# Fitting a nanobody to a nucleotidyl transferase surface

This site on a bacterial polymerase nucleotidyl transferase domain-containing protein sets a hydrophobic helix face beside acidic and basic side chains. A binder has to cover the nonpolar surface without stranding the nearby charges away from water. Every structure and binding outcome here comes from computation, not experiment.

Target: MRLEDVRRILAENKAELKAQGVKSLAVFGSVARGDSGPGSDVDLIGEFERPFGLFRFVEVKQYLGRILGCPVDLVTEDSLHPALRDTILSEAVRAASGLAFPHRRYPGGN

Starting nanobody: QVQLQESGGGLVQAGGSLRLSCAASGNIYKLNILGWYRQAPGKEREFVAAINYPGETEYADSVKGRFTISRDNAKNTVYLQMNSLKPEDTAVYYCASLDGRYWGQGTQVTVSS

Predicted starting complex, target first:
Amino acid sequence: MRLEDVRRILAENKAELKAQGVKSLAVFGSVARGDSGPGSDVDLIGEFERPFGLFRFVEVKQYLGRILGCPVDLVTEDSLHPALRDTILSEAVRAASGLAFPHRRYPGGN
Amino acid sequence: QVQLQESGGGLVQAGGSLRLSCAASGNIYKLNILGWYRQAPGKEREFVAAINYPGETEYADSVKGRFTISRDNAKNTVYLQMNSLKPEDTAVYYCASLDGRYWGQGTQVTVSS
Repeated sequence: MRLEDVRRILAENKAELKAQGVKSLAVFGSVARGDSGPGSDVDLIGEFERPFGLFRFVEVKQYLGRILGCPVDLVTEDSLHPALRDTILSEAVRAASGLAFPHRRYPGGN
Repeated sequence: QVQLQESGGGLVQAGGSLRLSCAASGNIYKLNILGWYRQAPGKEREFVAAINYPGETEYADSVKGRFTISRDNAKNTVYLQMNSLKPEDTAVYYCASLDGRYWGQGTQVTVSS
């Protein structure tokens, strides 16, 4: 699975991912490095709306495995062991994101 | 290569307490959500409790208020504190990932009346 293919598939399924509470996804590991082989897991780090629930997290992981057609490892930044965090975050490449507007101060807003 | 090893099972009187431990090793980012399942003889394996790395939890209704799941991320270990034990809590308890991909060998808990 190439990074381009992951990005395309995630874009095709963005509405369902957003409906399940996914805010963004980035790829790390062998797909992000460009050295994935047959049967390699797709490693994803995600941001989710909180509270998310542990069973919903597993459902999203399984859904991603179905649409990508391969095993998926899904993590969050705060679920990373500190010893691994810097390495994973440094290699992560954005694959899908929702638009989240920061709280903004504009005159005349509704 | 993920390994889960349970410990702390045993025989205890009804109303007593027991603490199970699950030591995790290997590719630990694959072990974000760990939990406990149990299987009594002749029954299906059932969910007991789960916890993720940040500490969010889920419990089966049958154990809420009596069991507490916790984790020590420095030791990669998950704990199940079981209080007010009943004979119906008798089972083999398994540490597992919540997605069902990784399982320990199980530890026997027997609650005598």

Numbering is sequential along each chain, with no antibody scheme. Each trial modifies the baseline, meaning the best design so far.

## 1. R101N

R101N is predicted to make a better binder than the starting design. In the binder's CDR3, Arg101 forms salt bridges with target Asp41 and Asp73 but lies near the positive target Lys61. Asn101 has no stable partner, and binder Tyr53 loses target Leu80 and His81. Relief of repulsion may outweigh those losses in this setting. R101N enters the baseline.

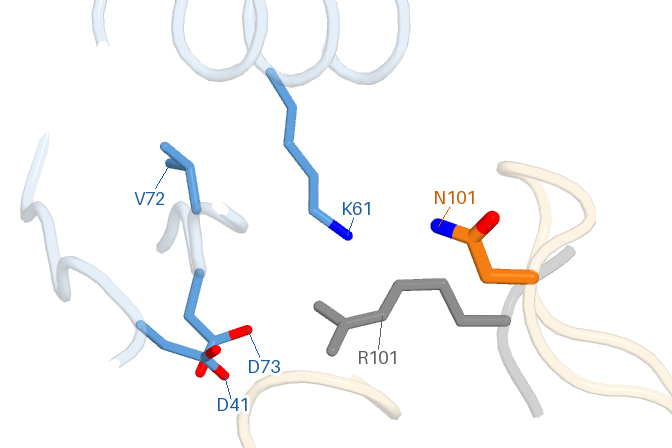
R101N, with the old side chain gray, the new one orange, and target Asp41, Lys61 and Asp73 blue. Dashes in these pictures mark polar contacts in a single prediction; the description keeps to bonds found in a majority of the models.

## 2. K30R, P54G, N101R

Introduced together, K30R, P54G and N101R are a predicted setback. In CDR1, Arg30 keeps lysine's salt bridges to target Asp41 and Asp73. In CDR2, Gly54 gives up most of proline's contact with target Asp78 and Ser79. Binder Arg101 again pairs with target Asp73, near Lys61. No mutation can be singled out, and none is kept.

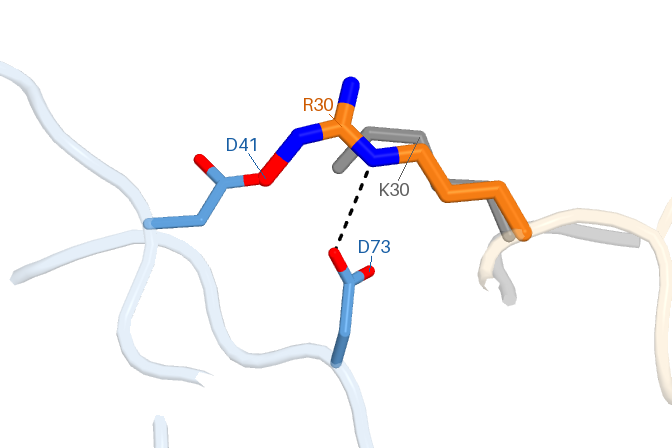
K30R beside target Asp41 and Asp73.

## 3. Y29W

The Y29W variant is predicted to bind worse than the baseline. In CDR1, Tyr29 rests against target Phe28, Asp73, Val75 and Ile88. The larger indole keeps Phe28 and Asp73 but trades the others for Asp43 and Leu84, possibly a poorer nonpolar fit in this background. The baseline stands.

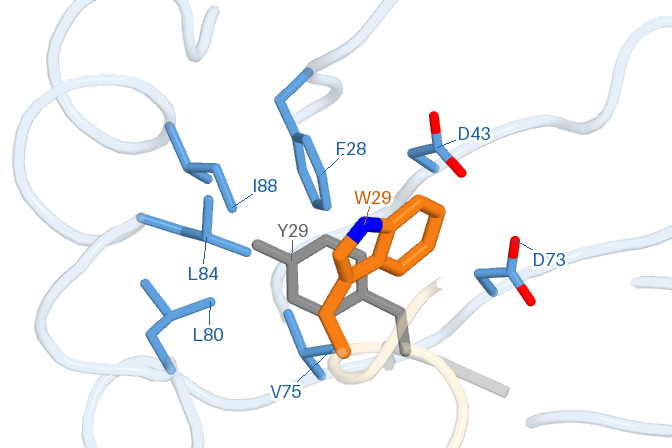
Y29W among target Phe28, Asp43, Asp73, Val75, Leu84 and Ile88.

## 4. Y29W, N32P, N101R

With Y29W, N32P and N101R, binding would be expected to improve. Binder Trp29 makes the same contacts as in trial 3. Asn32 of CDR1 only grazes the target, whereas Pro32 settles against target Phe57. Binder Arg101 recovers its original salt bridges, and Tyr53 regains target Leu80 and His81.

Proline may stiffen CDR1 in a shape that suits tryptophan, but its effect is not isolated. All three mutations carry forward, undoing trial 1.

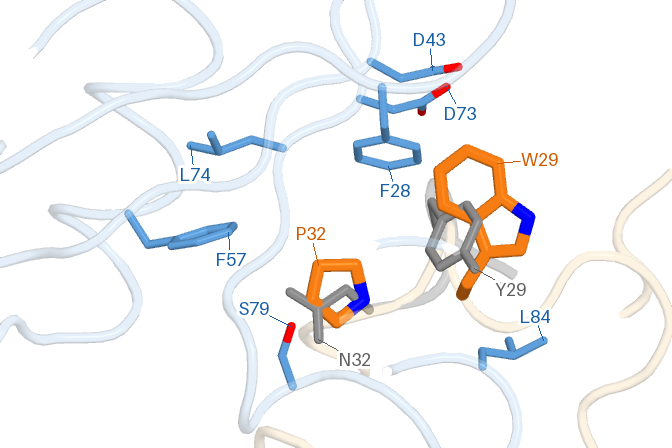
Y29W and N32P with target Phe28, Asp43, Phe57, Asp73 and Leu84.

## 5. Y53N

Y53N is predicted to give a poorer binder than the baseline. Tyr53 in CDR2 lies along target Ser79, Leu80, His81 and Pro82. Asn53 reaches only Ser79, hydrogen bonding to its backbone. That bond may not repay the cost of stripping water from an amide. Tyrosine stays.

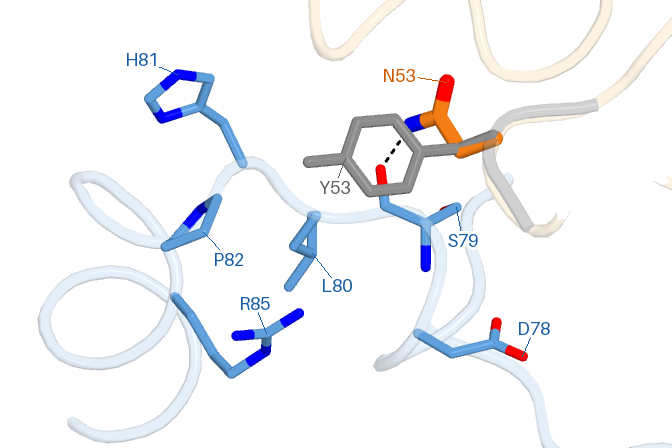
Y53N near target Ser79, Leu80, His81 and Pro82.

## 6. L98F

In this binder, L98F is an expected setback. At this CDR3 position, leucine and phenylalanine both meet Leu54, Phe55 and Val58 on the target helix, while neighboring binder Asp99 shifts its packing from target Val58 to Lys61. The rigid ring may fit the patch less comfortably. Leu98 is retained.

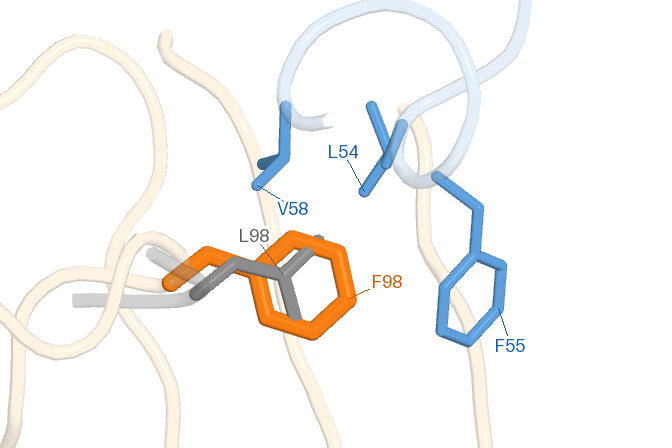
L98F against target Leu54, Phe55 and Val58.

## 7. W29Y, K30R, Y53R

The W29Y, K30R, Y53R variant is predicted to bind worse. Binder Tyr29 keeps target Leu84 but leaves Phe28, Asp43 and Asp73 for His81. Binder Arg30 now touches Phe28 and bridges to Asp43 in place of Asp41, keeping Asp73. Binder Arg53 loses target Leu80 and Pro82. Either loop could be responsible, and the baseline holds.

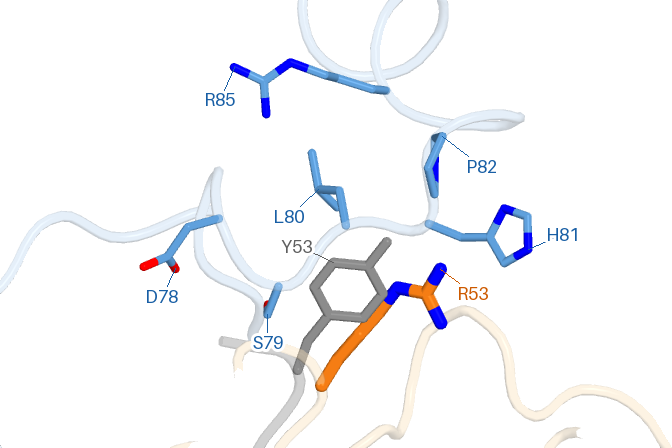
Y53R alongside target Ser79, Leu80, His81 and Pro82.

## 8. K30N

With K30N, binding is expected to be severely compromised. Binder Lys30 pairs with target Asp41 and Asp73, whereas the shorter, neutral Asn30 rests on target Val75. Binder Trp29, Pro32 and Tyr53 also shed contacts. The acidic patch appears to need a positive charge from this position, and Lys30 stays.

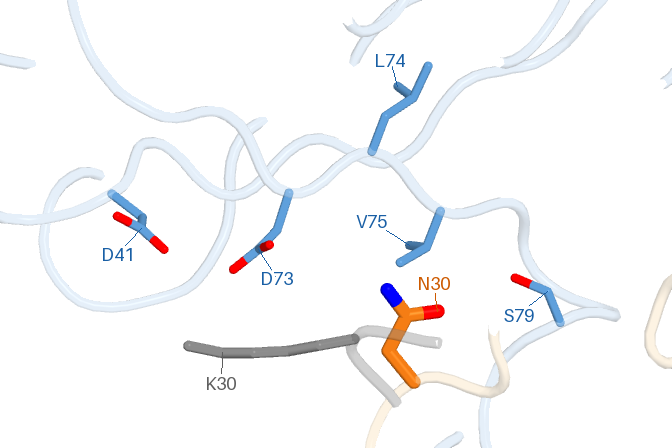
K30N with target Asp41, Asp73 and Val75.

## 9. L98I, D99N, R101Q

L98I, D99N and R101Q are predicted to make a far poorer binder. In the baseline, Leu98 covers the target helix, Asp99 pairs with target Lys61, and Arg101 with target Asp41 and Asp73. The variant cannot be placed reliably on the target, so its contacts are unknown. Neutralizing both charges while reshaping the hydrophobic side chain may leave CDR3 too little grip. The set is dropped.

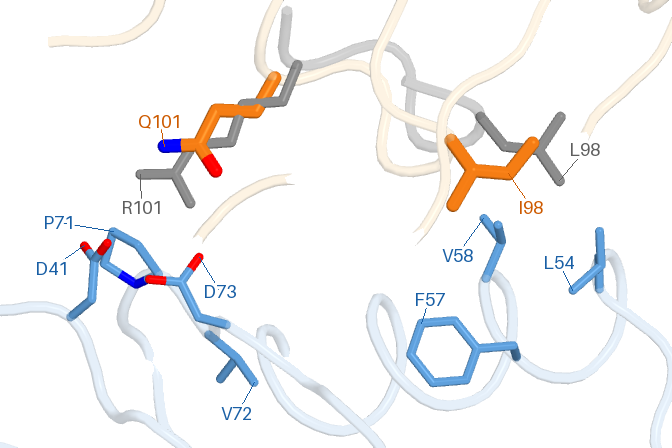
R101Q and L98I with target Asp41, Leu54, Val58 and Asp73.

## 10. L98T

Introduced alone, L98T is a large predicted setback. Binder Leu98 spans target Leu54, Phe55 and Val58, but Thr98 scarcely reaches Val58, which binder Asp99 also loses. Threonine seems too short and polar to cover this face. Leucine remains.

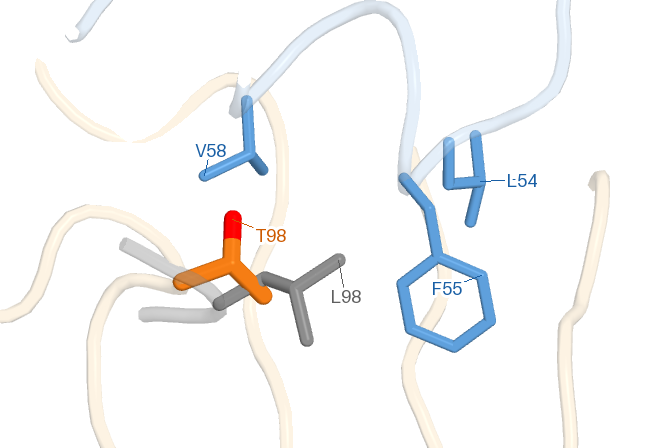
L98T facing target Leu54, Phe55 and Val58.

## 11. K30R

The K30R variant is predicted to bind less well. Binder Arg30 reproduces lysine's salt bridges to target Asp41 and Asp73, so the contacts do not explain the loss. A compact ammonium group may suit these carboxylates better than a broad guanidinium. The baseline keeps lysine.

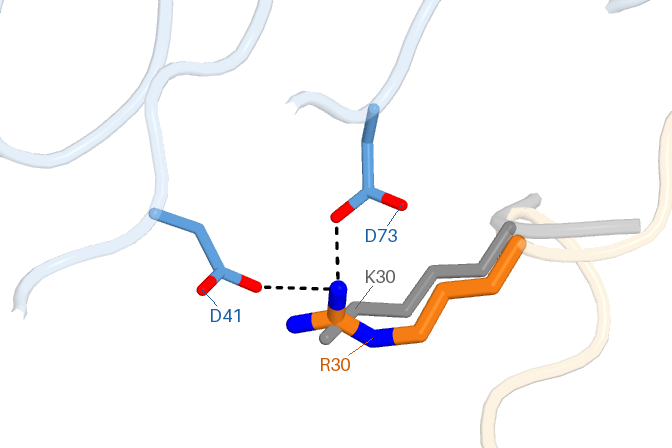
K30R next to target Asp41 and Asp73.

## 12. Y53L, T57L, R101F

If Y53L, T57L and R101F were made, binding would be expected to suffer greatly. Of tyrosine's partners, binder Leu53 keeps only target Ser79. Binder position 57 hardly meets target Leu54 before or after, and Phe101 forfeits arginine's salt bridges without finding a lasting contact. The damage cannot be apportioned, and all three are discarded.

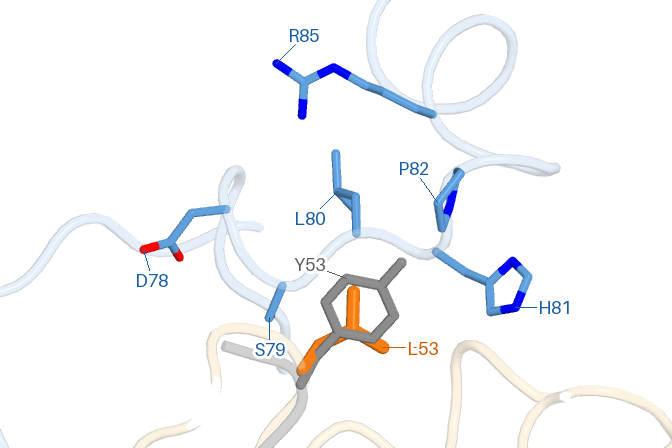
Y53L near target Ser79, Leu80, His81 and Pro82.

## 13. Y53V

Y53V is predicted to yield a better binder than the baseline. Binder Val53 keeps target Ser79 and gives up Leu80, His81 and Pro82, so the contacts do not account for the gain. Asparagine and leucine have the same reduced footprint. Valine, compact, nonpolar and beta-branched, may support the loop's shape better. Y53V joins the baseline.

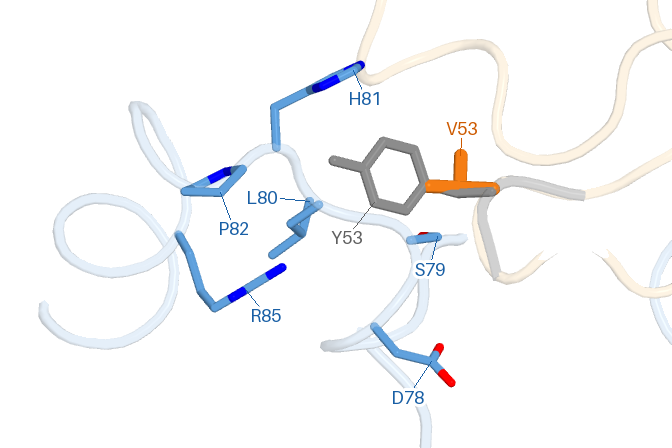
Y53V beside target Ser79, Leu80, His81 and Pro82.

## 14. A50V, P54S, E56V

Together, A50V, P54S and E56V are a major predicted setback. Binder position 50 stays at the fringe of target Leu54. Binder Ser54 replaces proline's packing against target Asp78 with a hydrogen bond to its backbone. Binder Val56 touches Leu54 but sacrifices glutamate's salt bridge to target Arg50. The lost ion pair and a looser CDR2 are both plausible causes. Nothing carries forward.

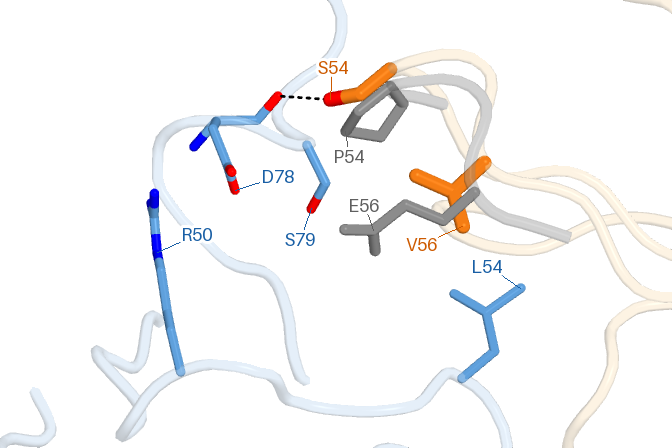
P54S and E56V with target Arg50, Leu54, Asp78 and Ser79.

## 15. D99N

The D99N variant is predicted to bind far worse. Binder Asp99 leans on target Val58 and Lys61 and forms a salt bridge with the lysine. Asn99 merely brushes both, and binder Trp29 loses target Asp43 and Asp73. Since aspartate and asparagine are similar in size, charge is the likely explanation. Asp99 stays.

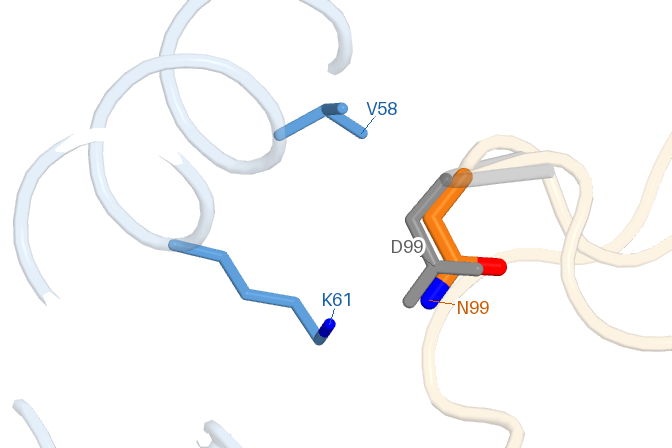
D99N facing target Val58 and Lys61.

## 16. W29Y, K30R, P32N

With W29Y, K30R and P32N, binding is expected to be much weaker. Binder Tyr29 hydrogen bonds to target Asp43 but loses Leu84. Binder Arg30 preserves the salt bridges, while Asn32 largely releases target Phe57. Poorer CDR1 packing may add to the cost seen for K30R alone. The baseline is unchanged.

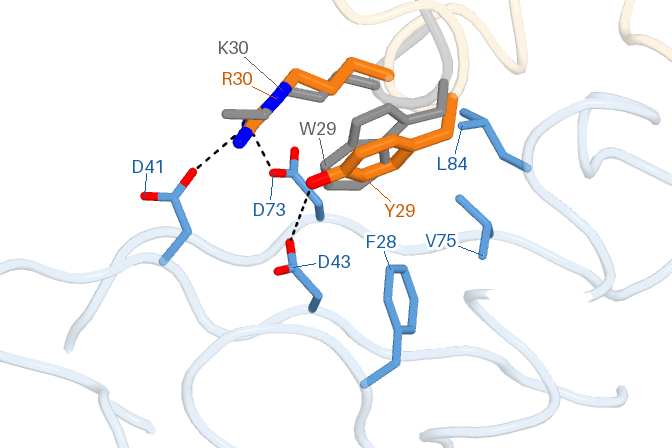
W29Y and K30R among target Phe28, Asp41, Asp43, Asp73 and Leu84.

## What this target wants

The best design, from trial 13, differs from the start by Y29W, N32P and Y53V. It is predicted to bind far better, with a confidently modelled interface.

Final nanobody: QVQLQESGGGLVQAGGSLRLSCAASGNIWKLPILGWYRQAPGKEREFVAAINVPGETEYADSVKGRFTISRDNAKNTVYLQMNSLKPEDTAVYYCASLDGRYWGQGTQVTVSS

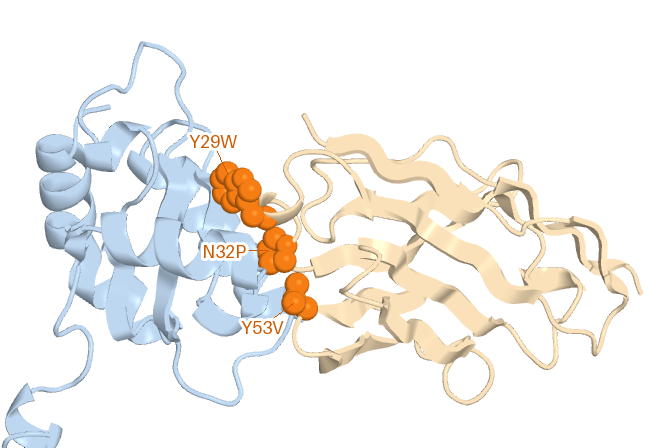
The final complex, with the target pale blue, the binder pale orange, and side chains changed from the start as orange spheres.

The predictions favor a hydrophobic anchor flanked by matched charges. Binder Leu98 covers target Leu54, Phe55 and Val58, binder Asp99 pairs with target Lys61, and binder Lys30 meets target Asp41 and Asp73. Trp29 is favored in combination with Pro32 and Arg101, although Y29W alone is not, and the value of Arg101 appears to depend on its surroundings. In CDR2, the predictions prefer compact, nonpolar valine at position 53, with less direct support for Pro54 and Glu56.

They disfavor neutralizing binder position 30 or 99, replacing Lys30 with arginine, putting a ring or a small polar group at 98, and placing asparagine at 53, even when it gains a hydrogen bond.